# Building a minibinder around a target methionine

A methionine sits among isoleucines and leucines on one face of our target, an RNA-binding protein from Eubacteriales. A 90-residue minibinder lays its second and third helices across that face. Every structure here is predicted, and every binding outcome is computed from the modelled interface rather than measured.

Target sequence: MCESNAYLKDGDNEVMLMESVDTIEPYENGLKLMDSFGKQMFIKAKIKNMTLLNHRIILEKLPLDNL

Starting binder: SDVKEIFELFRYFNKFIRELKGKIKNGDADEEDLKNAQEPSEIFKKRADEFAEKEFPKFDEKIQVFIASRMLRIENQFASLLKLLIKKVQ

A model of the two together, with the target as the first chain:
């Protein structure tokens, strides 16, 4: 079983945020992610791209001054 | 080249998943079903990735999240069904 992992893009680097992502949904001005074990996180980000064959979801941060 | 393509893909693979789940529930699943389920899983991922590369950037963020959520659900359902099939037919 290979589930997709979520990464936050920071310049040329990608930092893993969550392994085995089960769900992604809108939450306030960002995204709520949940892994296969029920752990949740919120991140002010948008989805930049995703590649299911490579098990990757790439997120990009939103600006901090959201009104 | 628009959202209709990806929703037709979702409809097709959701139907495949529903039918396979029914076979497993009824005790009708066999080695041929396991063999026949592996390639569709890879085809779905390939088609979803092709759509995401070409069309995903064109949608607003809430539609992107909706589409991504549906893709993940189908991927996870395939993974679960393949694991269950391996147990049942081995």
């Amino acid at each position: 079983m290979c589930e997709s992992n979520a990464y936050l893009k920071d310049g040329d680097n990608e930092v893993m945020l969550m392994e085995s992502v089960d769900t992604i949904e809108p939450y306030e001005n960002g995204l709520k992610l949940m892994d296969s074990f029920g752990k949740q996180m919120f991140i002010k980000a948008k989805i930049k791209n995703m590649t299911l064959l490579n098990h990757r979801i790439i997120l990009e941060k939103l600006p901090l001054d959201n009104l | 080249s628009d959202v209709k393509e990806i929703f037709e893909l979702f409809r097709y693979f959701n139907k495949f998943i529903r039918e396979l789940k029914g076979k497993i529930k009824n005790g009708d699943a066999d080695e041929e079903d396991l063999k026949n389920a592996q390639e569709p899983s890879e085809i779905f991922k390939k088609r979803a990735d092709e759509f995401a590369e070409k069309e995903f950037p064109k949608f607003d963020e809430k539609i992107q999240v909706f589409i991504a959520s549906r893709m993940l659900r189908i991927e996870n359902q395939f993974a679960s069904l393949l694991k269950l099939l391996i147990k049942k037919v081995q």

That methionine is the target's Met50. Each candidate makes one or more replacements in the best design so far. Replaced residues always belong to the binder, and the residues they touch belong to the target.

## Ser69Phe

Ser69, on helix 3, only grazes the target's Ile24. With phenylalanine here, the candidate is predicted to bind more strongly than the starting design, and the replacement is kept. The ring rests on Thr23, probably covering surface that serine is too short to reach.

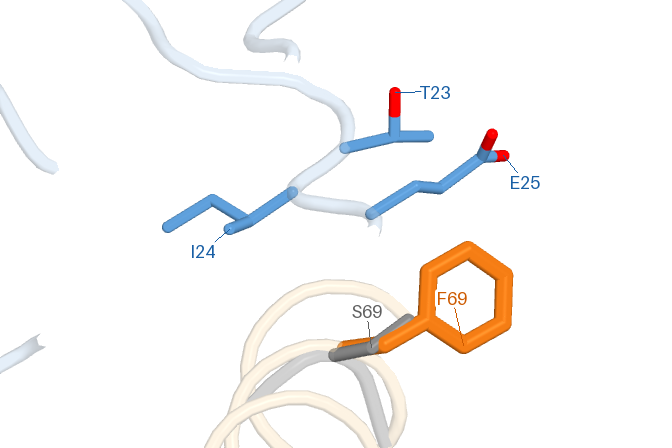
Ser69Phe beside target Thr23, Ile24 and Glu25, with the old side chain gray, the new one orange and target residues blue. Dashes in these pictures mark polar contacts in a single prediction; only those that persist from model to model count as bonds in the text.

## Glu75Asp

Glu75, on helix 3, hydrogen-bonds to the target's Ser4. In the model, the aspartate variant performs on par with the best design so far, so glutamate stays. The shorter side chain leaves Ser4 and touches Leu52, perhaps an even trade.

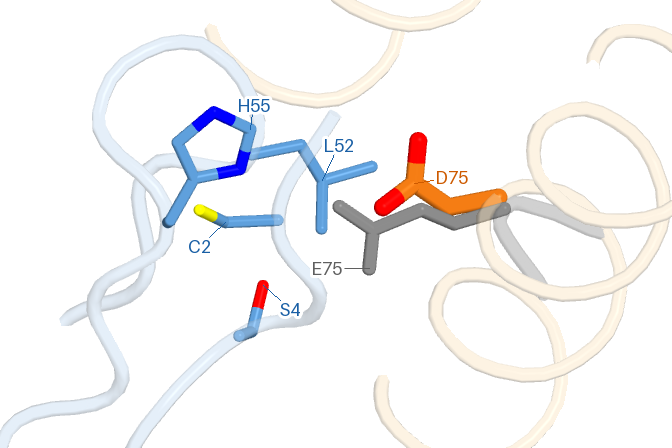
Glu75Asp with target Cys2, Ser4, Leu52 and His55.

## Lys83Asp

Lys83, late in helix 3, lies against the target's Met1. Reversing its charge is predicted to enhance affinity, and the replacement is carried forward. Asp83 makes no lasting contact, but binder Lys45 gains a salt bridge to target Glu3, so the benefit may be indirect.

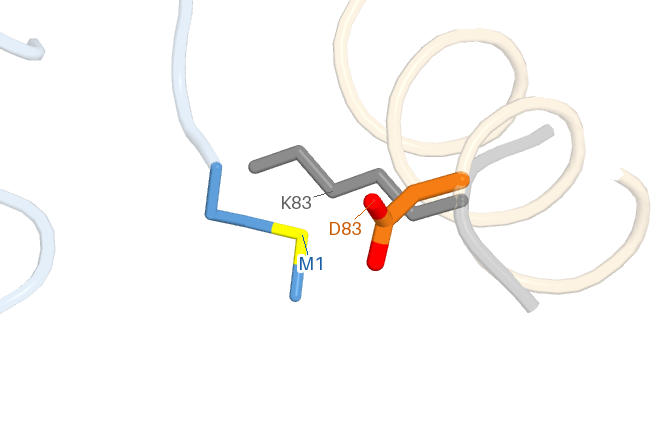
Lys83Asp near target Met1.

## Asp2Pro, Ala52Met and Ala68Val

Asp2, on helix 1, has no steady partner. Ala52 on helix 2 brushes the target's Met50, and Ala68 on helix 3 sits against it. This candidate is expected to bind more strongly and becomes the best design so far.

Met52 now meets target Asn49 and Met50, Val68 meets Ile47 and Met50, and Pro2 stays off the interface. Fuller hydrophobic packing is a plausible reason, though no single replacement can take the credit.

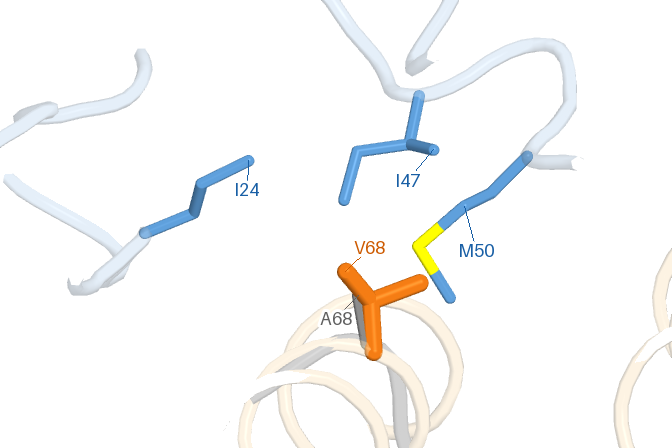
Ala68Val with target Ile24, Ile47 and Met50.

## Glu75Asn

Glu75 now touches target Leu52 and the like-charged Glu3 while bonding to Ser4. The asparagine variant performs about as well in the prediction and is not adopted. Asn75 keeps Leu52 and bonds to the backbone of Cys2. Relief from repulsion may be offset by the loss of binder Lys45's salt bridge.

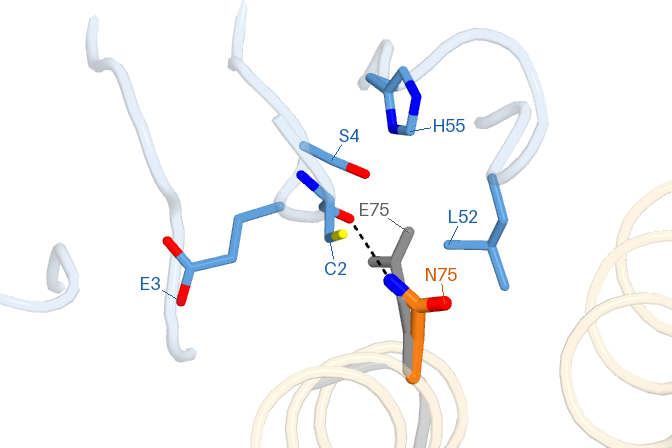
Glu75Asn with target Cys2, Glu3, Ser4 and Leu52.

## Asp49Leu

Asp49, on helix 2, contacts the target's Thr51 and Leu52 and hydrogen-bonds to the backbone of Leu52 and Leu53. Leucine sharply reduces predicted affinity, so aspartate stays. Leu49 touches only Thr51. A carboxylate can accept hydrogen bonds from exposed backbone amides at a helical turn, and leucine's inability to do so probably explains the drop.

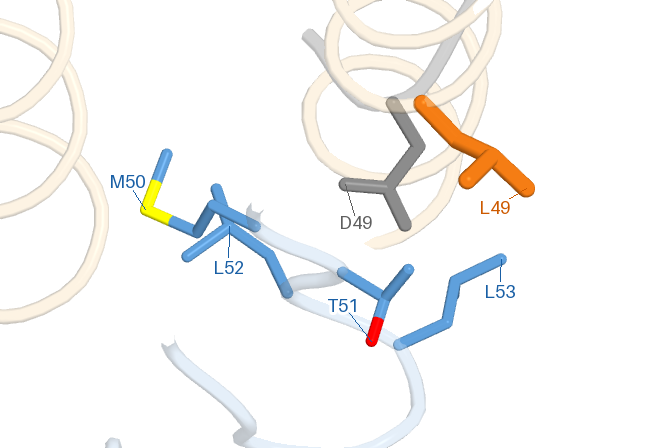
Asp49Leu with target Met50, Thr51, Leu52 and Leu53.

## Leu72His

Leu72, on helix 3, nestles among the target's Ile24, Met50 and Ile57. The histidine candidate is predicted to bind far more weakly than the best design so far. His72 instead contacts Ser4, Val21 and Asp22, bonding to Val21's backbone. That bond apparently cannot repay the loss of hydrophobic packing.

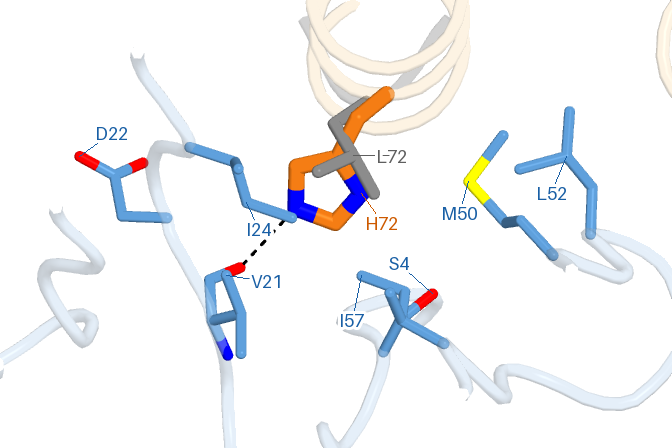
Leu72His with target Ser4, Val21, Asp22, Ile24, Met50 and Ile57.

## Lys45Met

Lys45, on helix 2, lies along the target's Leu52 and Leu53 and pairs with Glu3. The methionine variant performs worse in the model and is dropped. It keeps both leucine contacts but cannot form the salt bridge. The positive charge may matter, although Glu75Asn loses the same bridge at no net cost.

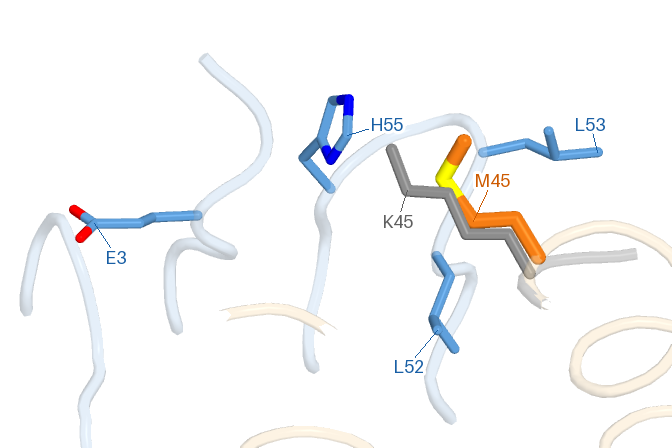
Lys45Met with target Glu3, Leu52 and Leu53.

## Val68Trp

Val68 fits against the target's Ile47 and Met50. Tryptophan is predicted to reduce affinity greatly, so valine stays. The model cannot place this binder reliably, leaving no new contacts to read. A space that accepts alanine or valine is probably too small for an indole ring.

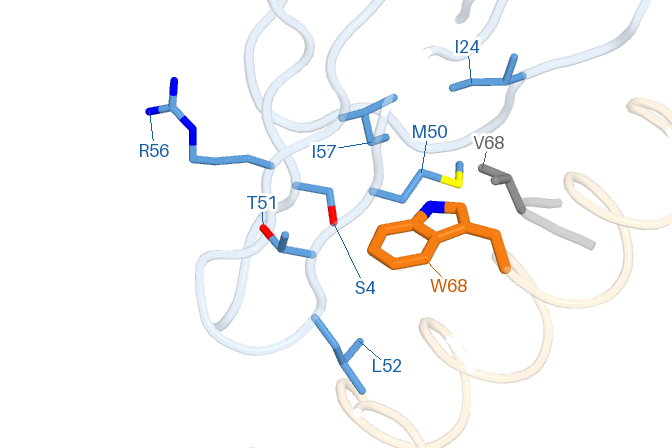
Val68Trp with target Ile24, Met50, Leu52 and Ile57.

## Leu72Lys

This candidate puts lysine where Leu72 meets the target's Ile24, Met50 and Ile57. It is expected to bind more weakly than the best design so far. Lys72 retains only Met50 of the three and hydrogen-bonds to Ser4. Its flexible hydrocarbon stem may partly imitate leucine, which would explain a smaller penalty than histidine's.

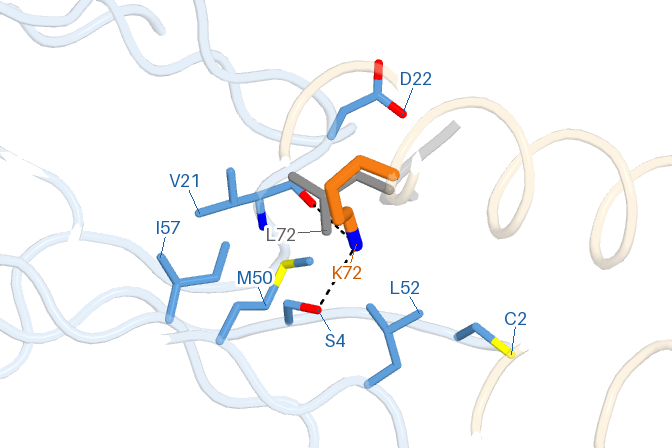
Leu72Lys with target Ser4, Met50 and Ile57.

## Phe56Tyr, Phe69Arg and Met71Leu

Phe56, on helix 2, touches the target's Ile47. On helix 3, Phe69 covers Thr23 and Glu25, and Met71 meets Met50. The variant's computed performance matches the best design so far, which stands.

Tyr56 bonds to Ile47's backbone, Arg69 only skims Ile24 and Glu25, and Leu71 holds on to Met50. Gains and losses may cancel, but the individual effects cannot be separated.

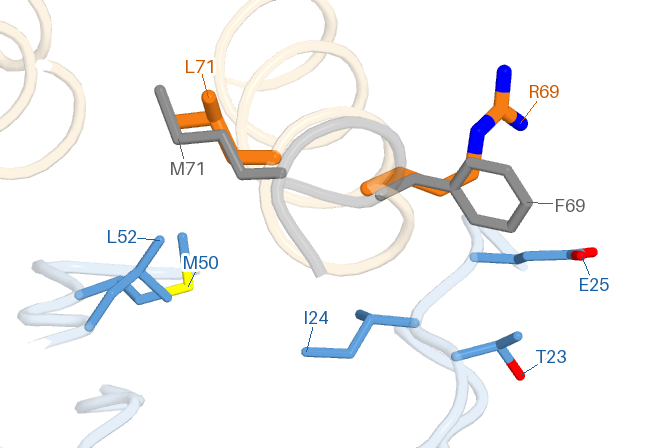
Phe69Arg and Met71Leu with target Thr23, Ile24, Glu25 and Met50.

## Asp49Glu, Met71Lys and Leu72Ser

Asp49 bonds to the target's backbone at Leu52 and Leu53, while Met71 and Leu72 both touch Met50. Together, the replacements cut predicted affinity steeply and are discarded. No dependable binding arrangement emerges. Lengthening the aspartate while making two hydrophobic positions polar plausibly disturbs both helices' contacts, though the blame cannot be divided.

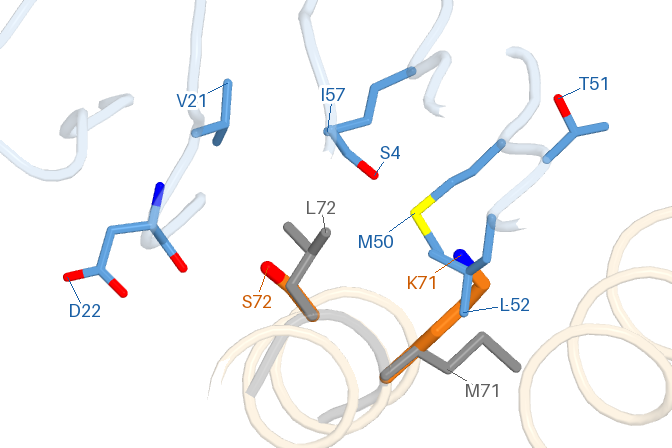
Leu72Ser and Met71Lys, laid onto the earlier design's pose, near target Met50, Leu52 and Ile57.

## Asp49Ala, Met52Phe and Phe69Tyr

Alongside the backbone-bonding Asp49, this candidate changes Met52, which touches target Asn49 and Met50, and Phe69, which touches Thr23 and Glu25. It is predicted to bind far more weakly than the best design so far.

Ala49 has no stable contact, Phe52 keeps only Met50, and Tyr69 keeps only Thr23. The missing backbone bonds echo Asp49Leu, but the other replacements may contribute.

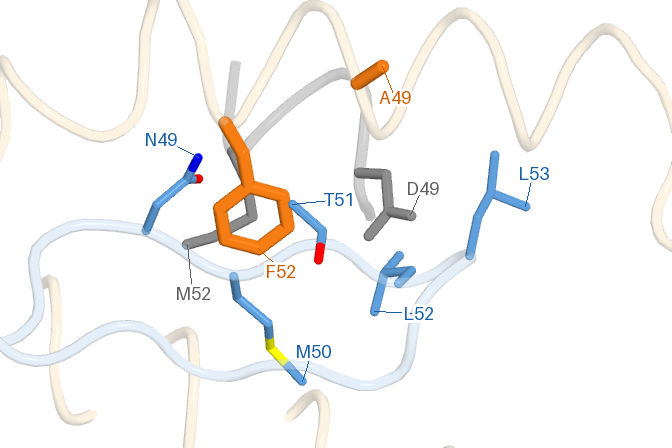
Asp49Ala and Met52Phe with target Asn49 through Leu53.

## Phe69Trp

Phe69 spans the target's Thr23 and Glu25. In the model, the tryptophan variant performs comparably, so phenylalanine stays. Trp69 still rests on Thr23, suggesting that this spot has room for a larger ring but gains nothing from it.

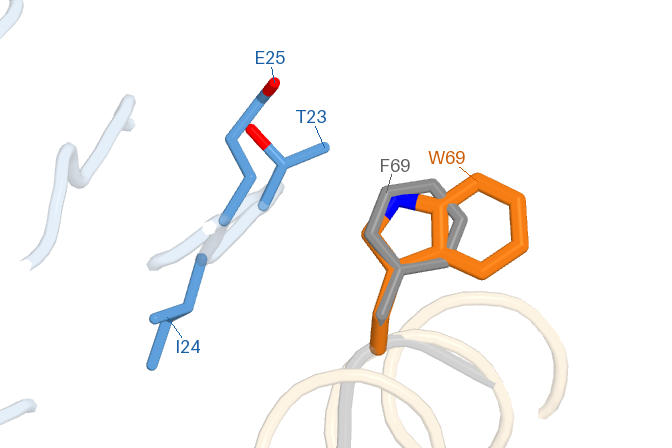
Phe69Trp with target Thr23, Ile24 and Glu25.

## Phe44His

Phe44, on helix 2, leans on the target's Leu52. Histidine brings a large fall in computed affinity and is not kept. His44 makes no steady contact, and binder Lys45, Met52 and Val65 each lose one. The more polar ring may both suit leucine poorly and unsettle how the helices sit.

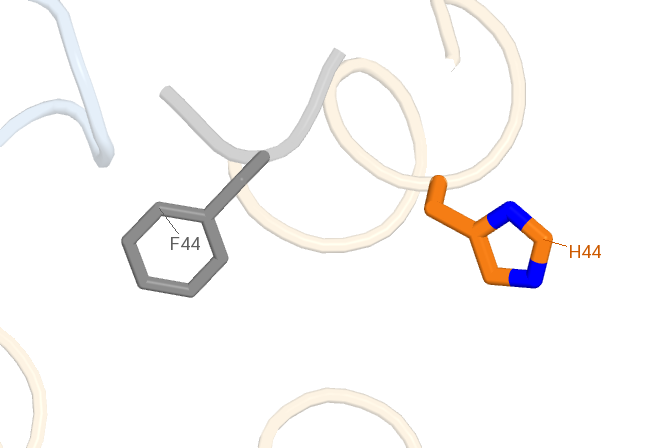
Phe44His, with the old binder laid onto the new pose and no target residue close enough to draw.

## Phe44Trp, Val65Arg and Asn76Phe

Phe44 touches the target's Leu52. On helix 3, Val65 contacts Ile24, Glu25, Pro26, Leu31 and Ile47, while Asn76 touches Cys2 and bonds to Val21's backbone. This candidate is expected to bind much more weakly than the best design so far.

Trp44 keeps Leu52, Arg65 retains just Pro26 and Leu31, and Phe76 lies against Met1 and Cys2 without the hydrogen bond. A long, charged residue in valine's mostly hydrophobic niche is one suspect, but it is not tested alone.

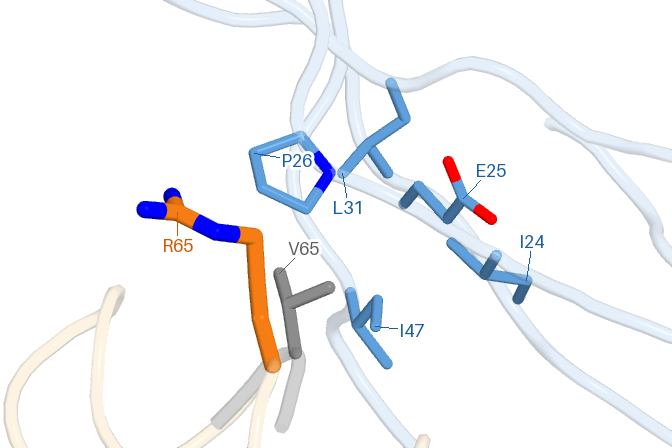
Val65Arg with target Ile24, Glu25, Pro26, Leu31 and Ile47.

## Glu32Lys

Glu32, on helix 2, has no lasting contact with the target. The replacement is predicted to be affinity-neutral and is not adopted. Lys32 finds no partner either, which probably explains why the charge reversal matters so little.

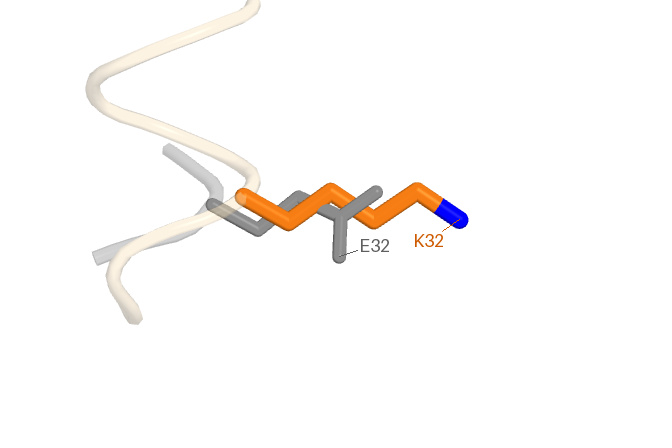
Glu32Lys, with no target residue close enough to draw.

## The resulting design

The best design overall carries Asp2Pro, Ala52Met, Ala68Val, Ser69Phe and Lys83Asp. It is predicted to bind far better than the starting binder, with a confidently modelled interface.

Final sequence: SPVKEIFELFRYFNKFIRELKGKIKNGDADEEDLKNAQEPSEIFKKRADEFMEKEFPKFDEKIQVFIVFRMLRIENQFASLLDLLIKKVQ

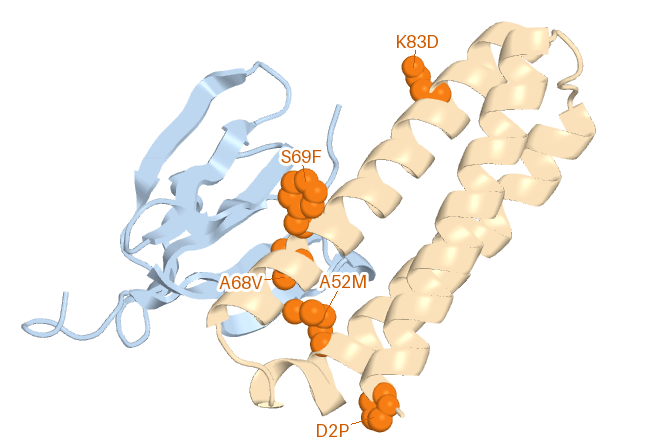
The final complex, with the target pale blue, the binder pale orange and side chains that differ from the start as orange spheres.

## What this target wants

The predictions favor well-fitted hydrophobic side chains over the target's Ile24, Ile47, Met50 and Ile57. On the binder, that means leucine at 72 and a compact residue such as valine at 68, supported by Met52 and Val65. A large aromatic ring at binder position 69 suits target Thr23, and phenylalanine at 44 suits target Leu52.

Among polar contacts, the predictions favor binder Asp49 bonding to the target's Leu52 and Leu53 backbone, and binder Lys45 within reach of target Glu3. Aspartate is preferred to lysine at binder position 83 despite making no steady contact, while 75 tolerates glutamate, aspartate or asparagine.

The models argue against polar residues at binder position 72, histidine at 44, tryptophan's bulk at 68, losing the charge at 45, and giving up the backbone hydrogen bonds at 49.